# Fitting an antibody to the helices of an Hpt domain

How can an antibody cover exposed hydrophobic side chains when charged groups lie right beside them? Burying a leucine or phenylalanine is usually favorable, but stripping water from a carboxylate is costly unless a partner replaces it. The mostly helical site on our target, an Hpt domain-containing protein from Rhodobacterales, presents both kinds of chemistry.

Target sequence: MIDWNKVHELREDIGREDFSEVVDLFLEEVELTIAALGNADRSMEHDLHFLKGSASNLGFVAFADLCRQGETAASQGNAGKVNVPEIVGIYRDSKDAFLTDFDLKLAG

Starting antibody Fv: VH: QVQLVQSGAEVKKPGSSVKVSCKASGYTFIIHAISWVRQAPGQGLEWIGGIIPIFDITNYNAKFQGRVTITVDKSTTTAYMELSSLRSEDTAVYFCARSHLPRKKPGMDVWGQGTTVTVSS VL: DIQMTQSPSSLSASVGDRVTITCKASQSGDINVAWYQQKPGKAPKFLIYANSNLHSGVPDRFSGSGSGTDFTLTISSLQPEDFATYFCQQDRNYRLTFGQGTKLEIK

Predicted complex (target, then binder):
């Protein structure tokens, strides 16, 4: 669900003192995009492209994989087959796991 | 001071490539987006594409897909735009510009000085 | 992608005039518009973000408004330094499109 080695790498890239703030800002942007996912006035493919890249680099590997699959489906004209509730659900579970284990997994 | 400084003017032949650099300073480079925008003589602004360095997310205008590559070098805080298979209609001033991330203040608040690319035989 | 259509394409006005430039999006829904001023030979200058917010250092004679598909930039009392070309821009899905520009000229 979470690749904690990836999370650690991201923290080293940002710097320890800024990491928490940057993660909070990132999750805010991801949640705005998720809330709009599937809206008729938006591109499913472009939203999932953003979510895939963001999730991959934050180590949300299960969420990233579903976003990648959805992006591929949308790019092939199958946006209607994207399981948006499942994507939202895996994000919620990933965020909960991330925040629950944050201090323990990044104690180094 | 937040600053974007671009490489110098280029004169190119049709069919060749150009790589324009954009050196960023005065801010935390990896957490802000960089966009590339061009302006042909007497014409409006045209977005080419952009990159979000921390997430390595690239987005391209479909018009340029397949001909453009946008990259960053985090160690030198420099963004690059490479445009291949140049044509005379690619003659333009090419700008880089910064956006905040997340989009608390959407829009491009800092611009490079522009790089003139001339494509002629 | 969302097309942005500006009107008018050019405008002649005098110092002190109230000027309104419009920008129409081809689609509705969660459009955030930025406005830029550009003088010849210069990079664009950021004026307005998120439809109506003034960028730091921009005079308060500039204002933005709009929602849905219709957006406006207003200059309440035109000054000599305001003669320039103005562009609107939307950025939904991190994919940017600009209006064609409005050239504001001295009458």
């Amino acid at each position: 669900m979470i690749d904690w080695n990836k999370v650690h790498e991201l923290r080293e890239d940002i710097g320890r003192e800024d990491f928490s703030e940057v993660v909070d800002l990132f999750l805010e942007e991801v949640e705005l995009t998720i809330a709009a996912l599937g809206n008729a006035d938006r591109s499913m493919e472009h939203d999932l492209h953003f979510l895939k890249g963001s999730a991959s680099n934050l180590g949300f590997v299960a969420f990233a994989d579903l976003c990648r699959q959805g992006e591929t489906a949308a790019s092939q004209g199958n946006a209607g087959k994207v399981n948006v509730p499942e994507i939202v659900g895996i994000y919620r579970d990933s965020k909960d796991a991330f925040l629950t284990d944050f201090d323990l997994k990044l104690a180094g | 001071q937040v600053q974007l400084v671009q490489s110098g003017a280029e004169v190119k032949k049709p069919g060749s490539s150009v790589k324009v650099s954009c050196k960023a300073s005065g801010y935390t480079f990896i957490i802000h987006a960089i966009s590339w925008v061009r302006q042909a003589p007497g014409q409006g602004l045209e977005w080419i594409g952009g990159i979000i360095p921390i997430f390595d997310i690239t987005n391209y205008n479909a018009k340029f897909q397949g001909r453009v590559t946008i990259t960053v070098d985090k160690s030198t805080t420099t963004a690059y735009m490479e445009l291949s298979s140049l044509r005379s209609e690619d003659t333009a001033v090419y700008f880089c510009a910064r956006s905040h991330l997340p989009r608390k203040k959407p829009g491009m608040d800092v611009w490079g000085q522009g790089t003139t690319v001339t494509v002629s035989s | 992608d969302i097309q942005m259509t500006q009107s008018p394409s050019s405008l002649s006005a005098s110092v002190g005039d109230r000027v309104t430039i419009t920008c129409k999006a081809s689609q509705s829904g969660d459009i955030n518009v930025a406005w830029y001023q550009q003088k010849p030979g210069k990079a664009p200058k950021f004026l307005i973000y998120a439809n109506s917010n003034l960028h730091s250092g921009v005079p308060d004679r500039f204002s933005g408004s709009g929602s849905g598909t219709d957006f406006t930039l207003t200059i309440s009392s035109l000054q000599p330094e305001d003669f320039a070309t103005y562009f609107c821009q939307q950025d939904r899905n991190y994919r940017l499109t600009f209006g064609q520009g409005t050239k504001l000229e001295i009458k």

Binder residues are marked VH or VL, and numbering runs sequentially along each chain. Every structure and outcome here reflects a computational prediction of the interface, not an experimental measurement. Each round mutates the current lead, initially the starting Fv, and is judged against it.

## Round 1

What happens when VH F55→T puts a small polar residue in CDR-H2?

Result: Predicted affinity decreases sharply, and the lead is unchanged. VH F55 rests against target F26, S54 and N57, with a backbone hydrogen bond to N57. The mutant cannot be placed reliably on the target, perhaps because threonine covers much less surface than the ring.

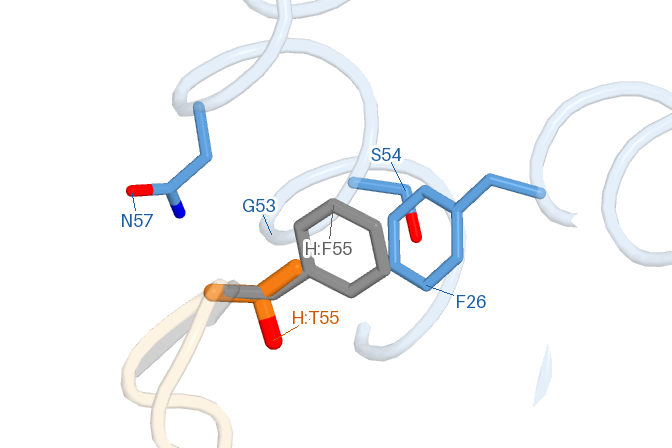
VH F55→T is shown with the old side chain gray, the new one orange, and target F26, G53, S54 and N57 blue. The close-ups each come from a single predicted structure, whose polar contacts are dashed; a bond that most other predictions lack is treated as absent in the text.

## Round 2

How do VH I30→R in CDR-H1, VH I54→W in CDR-H2 and VL Y94→V in CDR-L3 fare together?

Result: The modelled interaction gets much weaker, so none is kept. In the lead, VH I30 contacts target D13 and I14, VH I54 meets target L10 and I14, and VL Y94 lies against target F50 while hydrogen bonding to E29. No dependable binding arrangement emerges for the mutant. Tryptophan's bulk or the missing tyrosine could be responsible, but the effects cannot be separated.

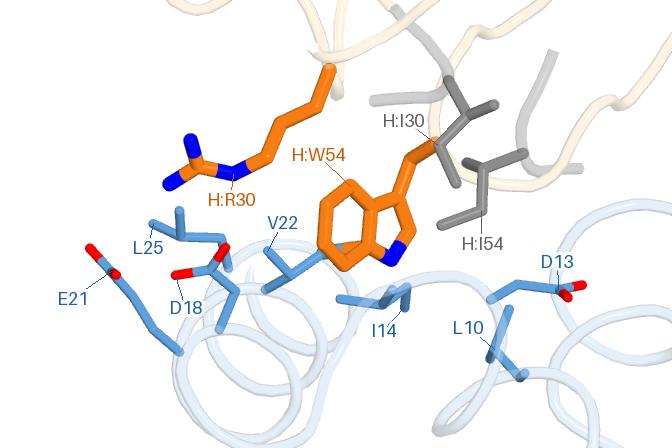
VH I54→W and VH I30→R appear with target L10, D13, I14 and V22.

## Round 3

What follows from changing all three VH loops with I31→M, I57→S and P102→Y?

Result: A large decrease in predicted affinity rules out the set. The original residues make nonpolar contacts: VH I31 with target V22, VH I57 with target F50 and G53, and VH P102 with target L25. The mutant's placement is too uncertain to show which change matters.

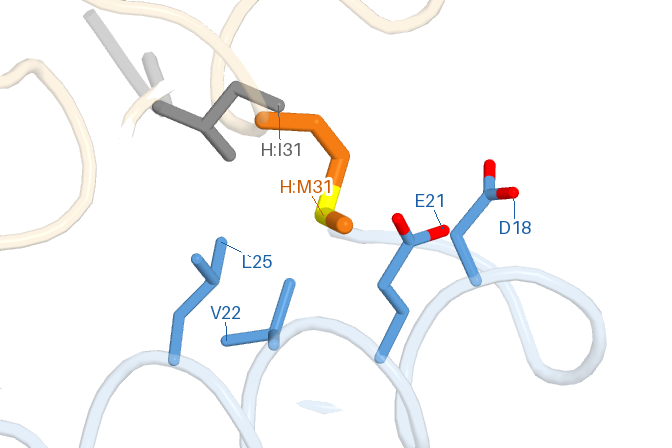
VH I31→M is drawn with target D18, E21, V22 and L25.

## Round 4

Suppose VH F55→S, VH P102→V and VL Y94→S arrive together. What is the effect?

Result: The modelled interaction becomes far weaker, and the starting Fv remains the lead. Serines replace the rings that meet target F26 and F50, while valine replaces the proline beside target L25. No reliable complex is predicted. Losing VH F55 may be enough, as round 1 suggests, though the other mutations could contribute.

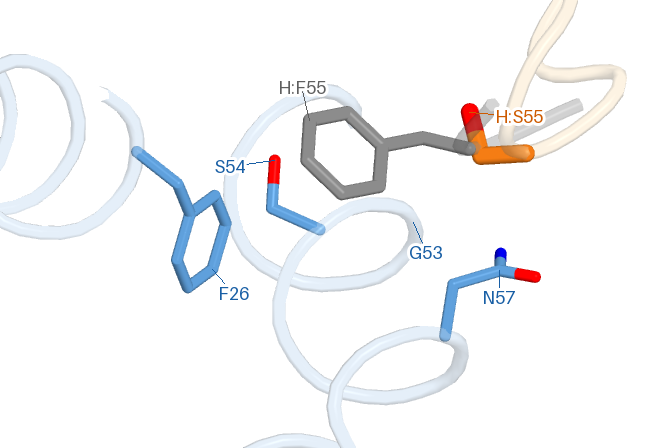
VH F55→S is laid onto the earlier design's pose beside target F26, G53, S54 and N57.

## Round 5

What does VH P102→K, alone in CDR-H3, do?

Result: Predicted affinity increases, and the mutant becomes the current lead. Lysine preserves proline's contact with target L25 and adds a salt bridge to target E28. Its hydrocarbon stem and charged tip seem suited to a spot where a leucine neighbors an acid. Elsewhere, VH F55 gains contact with target L25, while VH I52 loses target F50.

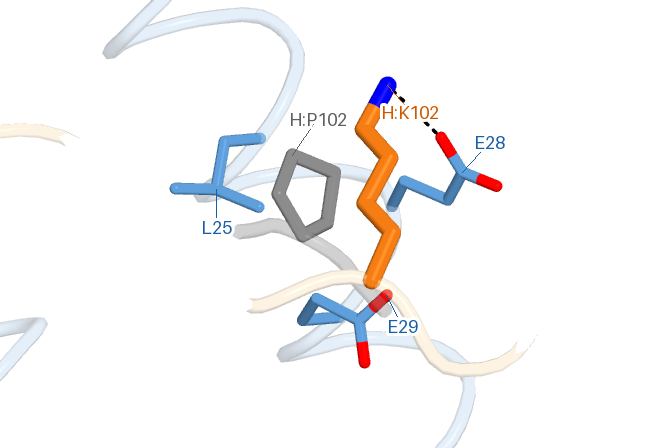
VH P102→K is shown with target L25, E28 and E29.

## Round 6

Does exchanging isomers in CDR-H2, with VH I57→L, matter?

Result: The modelled interaction gets weaker, so isoleucine stays. It contacts target F50 and G53, whereas leucine contacts H49 and F50. VH F55 also loses target L25, although VL S28 gains a hydrogen bond to target D41. Since the isomers match in size, the position of the branch probably governs the fit.

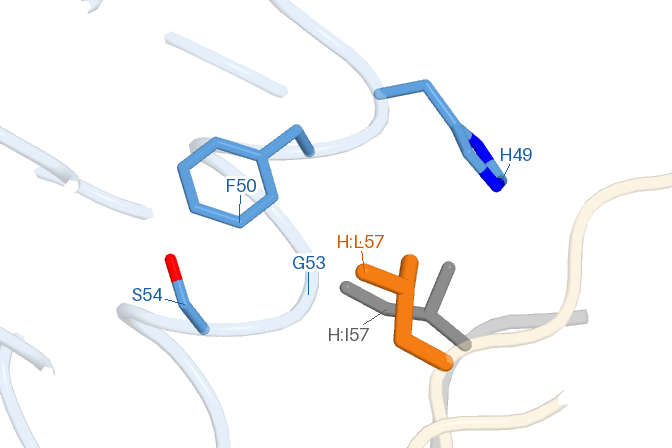
VH I57→L appears with target H49, F50, G53 and S54.

## Round 7

How does the design respond to a positive charge in CDR-H1, from VH I30→K?

Result: The modelled interaction gets stronger, and the mutation is carried forward. Isoleucine's contact with target I14 gives way to a salt bridge with target D13, the likely source of the gain. Arginine could in principle do likewise, but round 2 tests it only alongside other mutations.

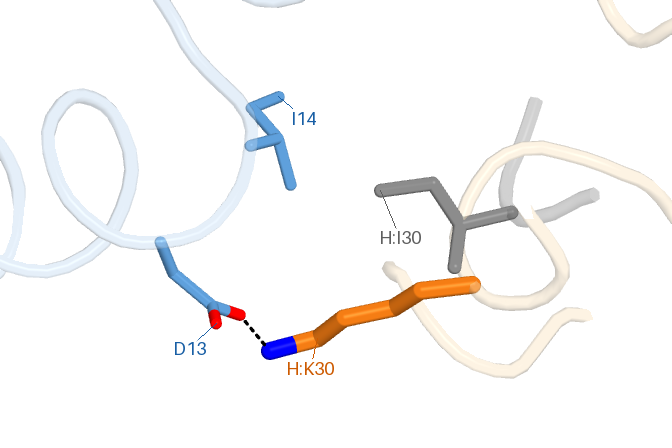
VH I30→K is drawn beside target D13 and I14.

## Round 8

What comes of placing an aromatic ring in CDR-H3 through VH L101→Y?

Result: Predicted affinity falls steeply, and the mutation is dropped. The leucine lies against target L25, while the tyrosine variant has no well-defined position on the target. A longer, rigid side chain may not fit here.

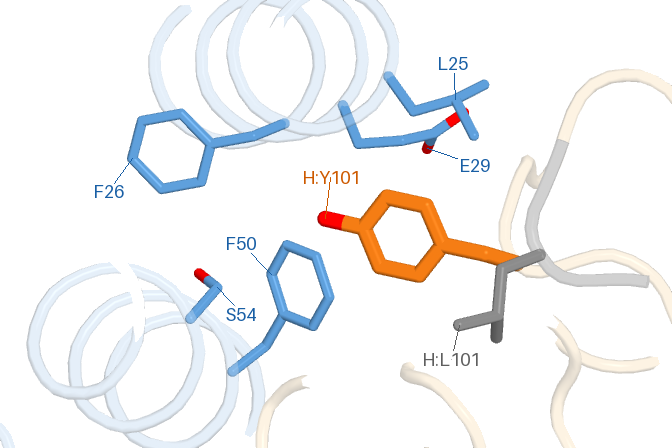
VH L101→Y is shown with target L25, F26, E29, F50 and S54.

## Round 9

VH F55→M exchanges the ring for a flexible hydrophobic chain. Which way does the prediction move?

Result: There is a large decrease in predicted affinity, and phenylalanine stays. In the current lead it contacts target V22, L25 and S54 and makes the backbone hydrogen bond to N57. Methionine, like threonine, leaves the binding geometry unresolved. Hydrophobicity alone therefore seems insufficient, and the flat ring probably matters.

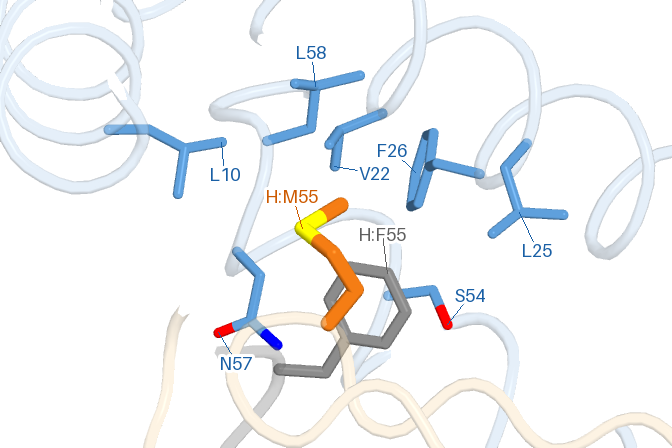
VH F55→M appears among target V22, L25, F26, S54 and N57.

## Round 10

What about the neighboring position, with VH I54→T?

Result: The modelled interaction gets much weaker, leaving the lead as it is. Isoleucine reaches target L10 and I14, but threonine reaches only I14. VH F55 shifts from target L25 to L10 and F26, VH L101 also loses target L25, and VH N59 loses a hydrogen bond to target H49. The smaller, polar residue appears to cover this nonpolar patch poorly and unsettle nearby packing.

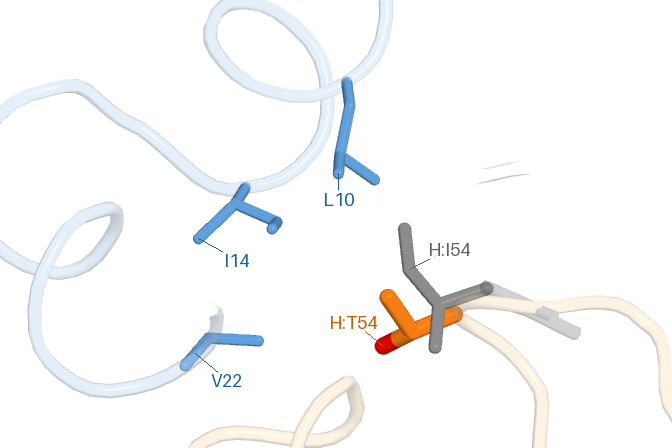
VH I54→T is drawn with target L10, I14 and V22.

## Round 11

What is the combined effect of VH L101→V in CDR-H3 with VL R92→K and VL R95→I in CDR-L3?

Result: Predicted affinity increases, and all three enter the current lead. VL R92 sits against the similarly charged target R42, whereas lysine forms a salt bridge with target D41 and a hydrogen bond to its backbone. VH V101 maintains contact with target L25, as VL I95 does with target H46. Replacing repulsion with attraction is a plausible benefit, but no mutation is tested alone.

Elsewhere, VH I31 gains target E21 and VH F55 gains target F26. VH K30 trades its salt bridge with target D13 for contact with I14, VH I54 loses target L10, and VH N59 loses its hydrogen bond to target H49.

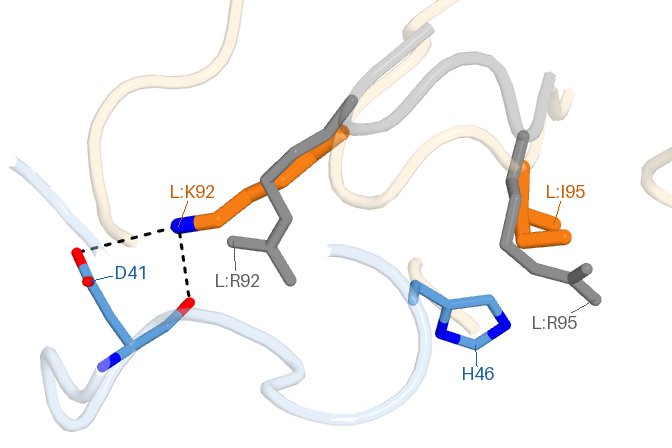
VL R92→K and VL R95→I are shown with target D41 and H46, the old binder laid onto the new pose.

## Round 12

What happens if VH K30→I now restores the starting residue?

Result: Predicted affinity is essentially unchanged, and the lead keeps lysine. Both side chains rest against target I14. The salt bridge to target D13 is already absent in this background, which may explain why lysine's earlier advantage disappears.

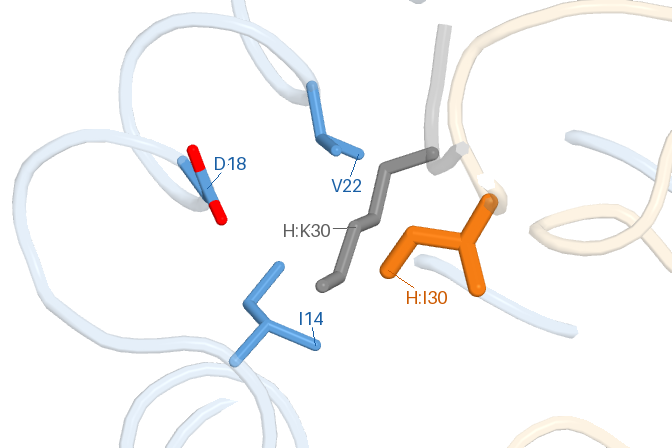
VH K30→I appears with target I14, D18 and V22.

## Round 13

How does VH K102→H in CDR-H3 compare with the current lead?

Result: The modelled interaction is far weaker, so lysine is retained. It lies along target L25, E28 and E29 and pairs with the charge of E28. Histidine instead meets target E21 as the antibody shifts, costing VH F55 its backbone hydrogen bond to target N57 and VH I57 its contact with target G53. Shorter and mostly neutral, histidine presumably cannot sustain the salt bridge.

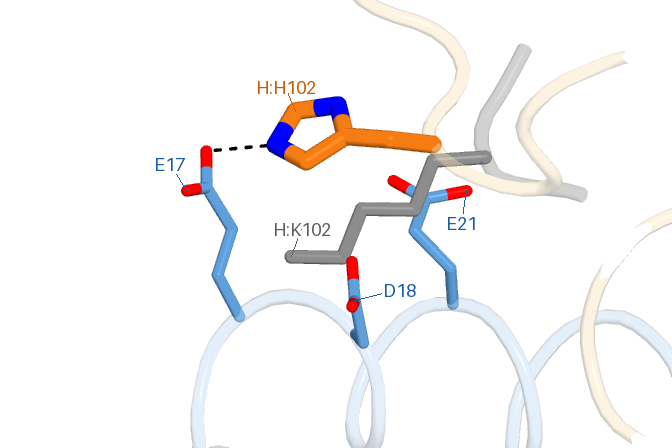
VH K102→H is drawn with target E17, D18 and E21, the old binder laid onto the new pose.

## Round 14

Consider VH I52→T in CDR-H2, VH R103→Y in CDR-H3 and VL Y94→R. What do they do together?

Result: Predicted affinity decreases greatly, and the set is discarded. In the lead, VH I52 contacts target F50, while VH R103 meets target L32 and makes a backbone hydrogen bond to E29. VL Y94 covers target H46, D47 and F50 and hydrogen bonds to D47.

The mutant binds in a shifted position, with VH T52 only grazing target L25 and VH Y103 brushing target E28. VL R94 forms a salt bridge with target E29, but VH T58 loses its backbone hydrogen bond to target H49. The new charge pair apparently cannot offset the combined losses.

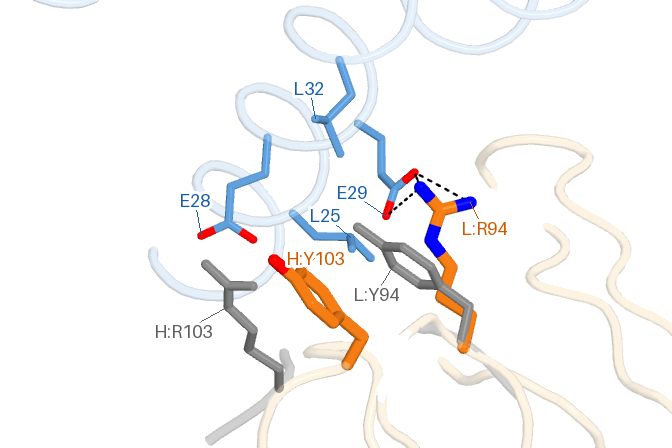
VL Y94→R and VH R103→Y appear with target L25, E28, E29 and L32, the old binder laid onto the new pose.

## Round 15

Where do VH N59→Q in CDR-H2, VH R103→H and VL Y94→N take the design?

Result: The modelled interaction gets much weaker, and the lead stands. VH N59 only skims target H46 and H49, and glutamine makes no lasting contact. As the antibody moves, VH H103 merely brushes target E21 in place of arginine's contacts with E29 and L32, and VL N94 keeps none of tyrosine's partners. These last two losses look more serious, although neither is isolated.

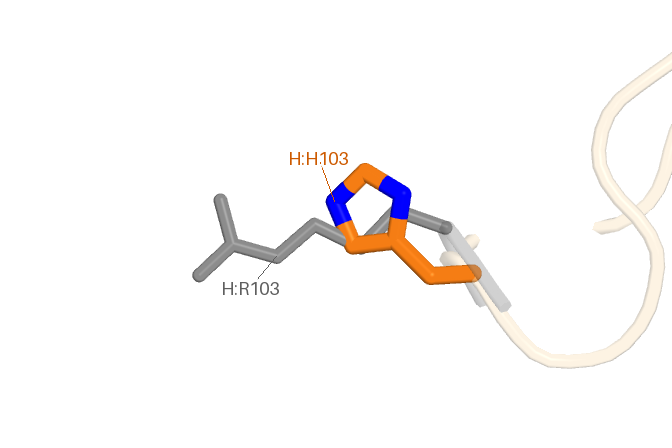
VH R103→H is shown with the old binder laid onto the new pose and no target residue near enough to draw.

## Round 16

What does reversing a CDR-H3 charge with VH R103→E do?

Result: Predicted affinity drops sharply, and arginine stays. It sits near the positive target R42, so glutamate might seem a natural partner. Yet glutamate finds no stable contact, losing both target L32 and the backbone hydrogen bond to E29. Its shorter reach and repulsion from target E29 are possible causes.

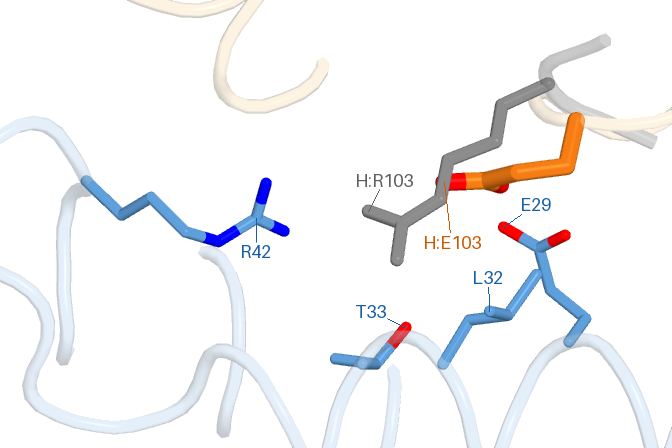
VH R103→E is drawn with target E29, L32, T33 and R42.

## The final design

The best design is the lead from round 11, carrying VH I30→K, L101→V and P102→K with VL R92→K and R95→I. Its predicted affinity is far higher than that of the starting Fv, though confidence in the modelled interface is moderate.

Final sequence: VH: QVQLVQSGAEVKKPGSSVKVSCKASGYTFKIHAISWVRQAPGQGLEWIGGIIPIFDITNYNAKFQGRVTITVDKSTTTAYMELSSLRSEDTAVYFCARSHVKRKKPGMDVWGQGTTVTVSS VL: DIQMTQSPSSLSASVGDRVTITCKASQSGDINVAWYQQKPGKAPKFLIYANSNLHSGVPDRFSGSGSGTDFTLTISSLQPEDFATYFCQQDKNYILTFGQGTKLEIK

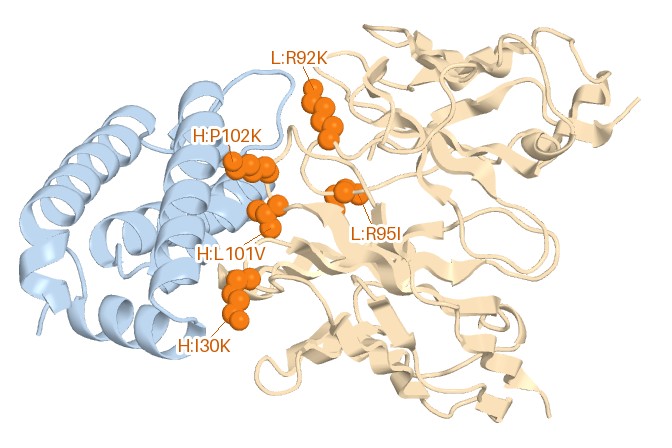
The final complex shows the target in pale blue, the binder in pale orange, and side chains that differ from the start as orange spheres.

## What this target wants from a binder

The predictions favor a closely fitted hydrophobic center in CDR-H2: a phenyl ring at VH 55 against target L25, F26 and S54, isoleucine at VH 54 by target I14 and V22, and isoleucine at VH 57 over target F50 and G53. At VH 101, leucine or valine suits target L25.

Around that center, they favor long, positive side chains, most clearly lysine at VH 102 for target E28. Arginine is preferred to glutamate at VH 103, while lysine at VH 30 seems to help only when it reaches target D13. Support for VL K92 by target D41, VL Y94 across target H46, D47 and F50, and VL I95 by target H46 comes only from combined mutations.

The predictions argue against removing the VH 55 ring, putting a small polar residue at VH 54, moving the branch at VH 57, enlarging VH 101 to tyrosine, or giving up the positive side chains at VH 102 and 103.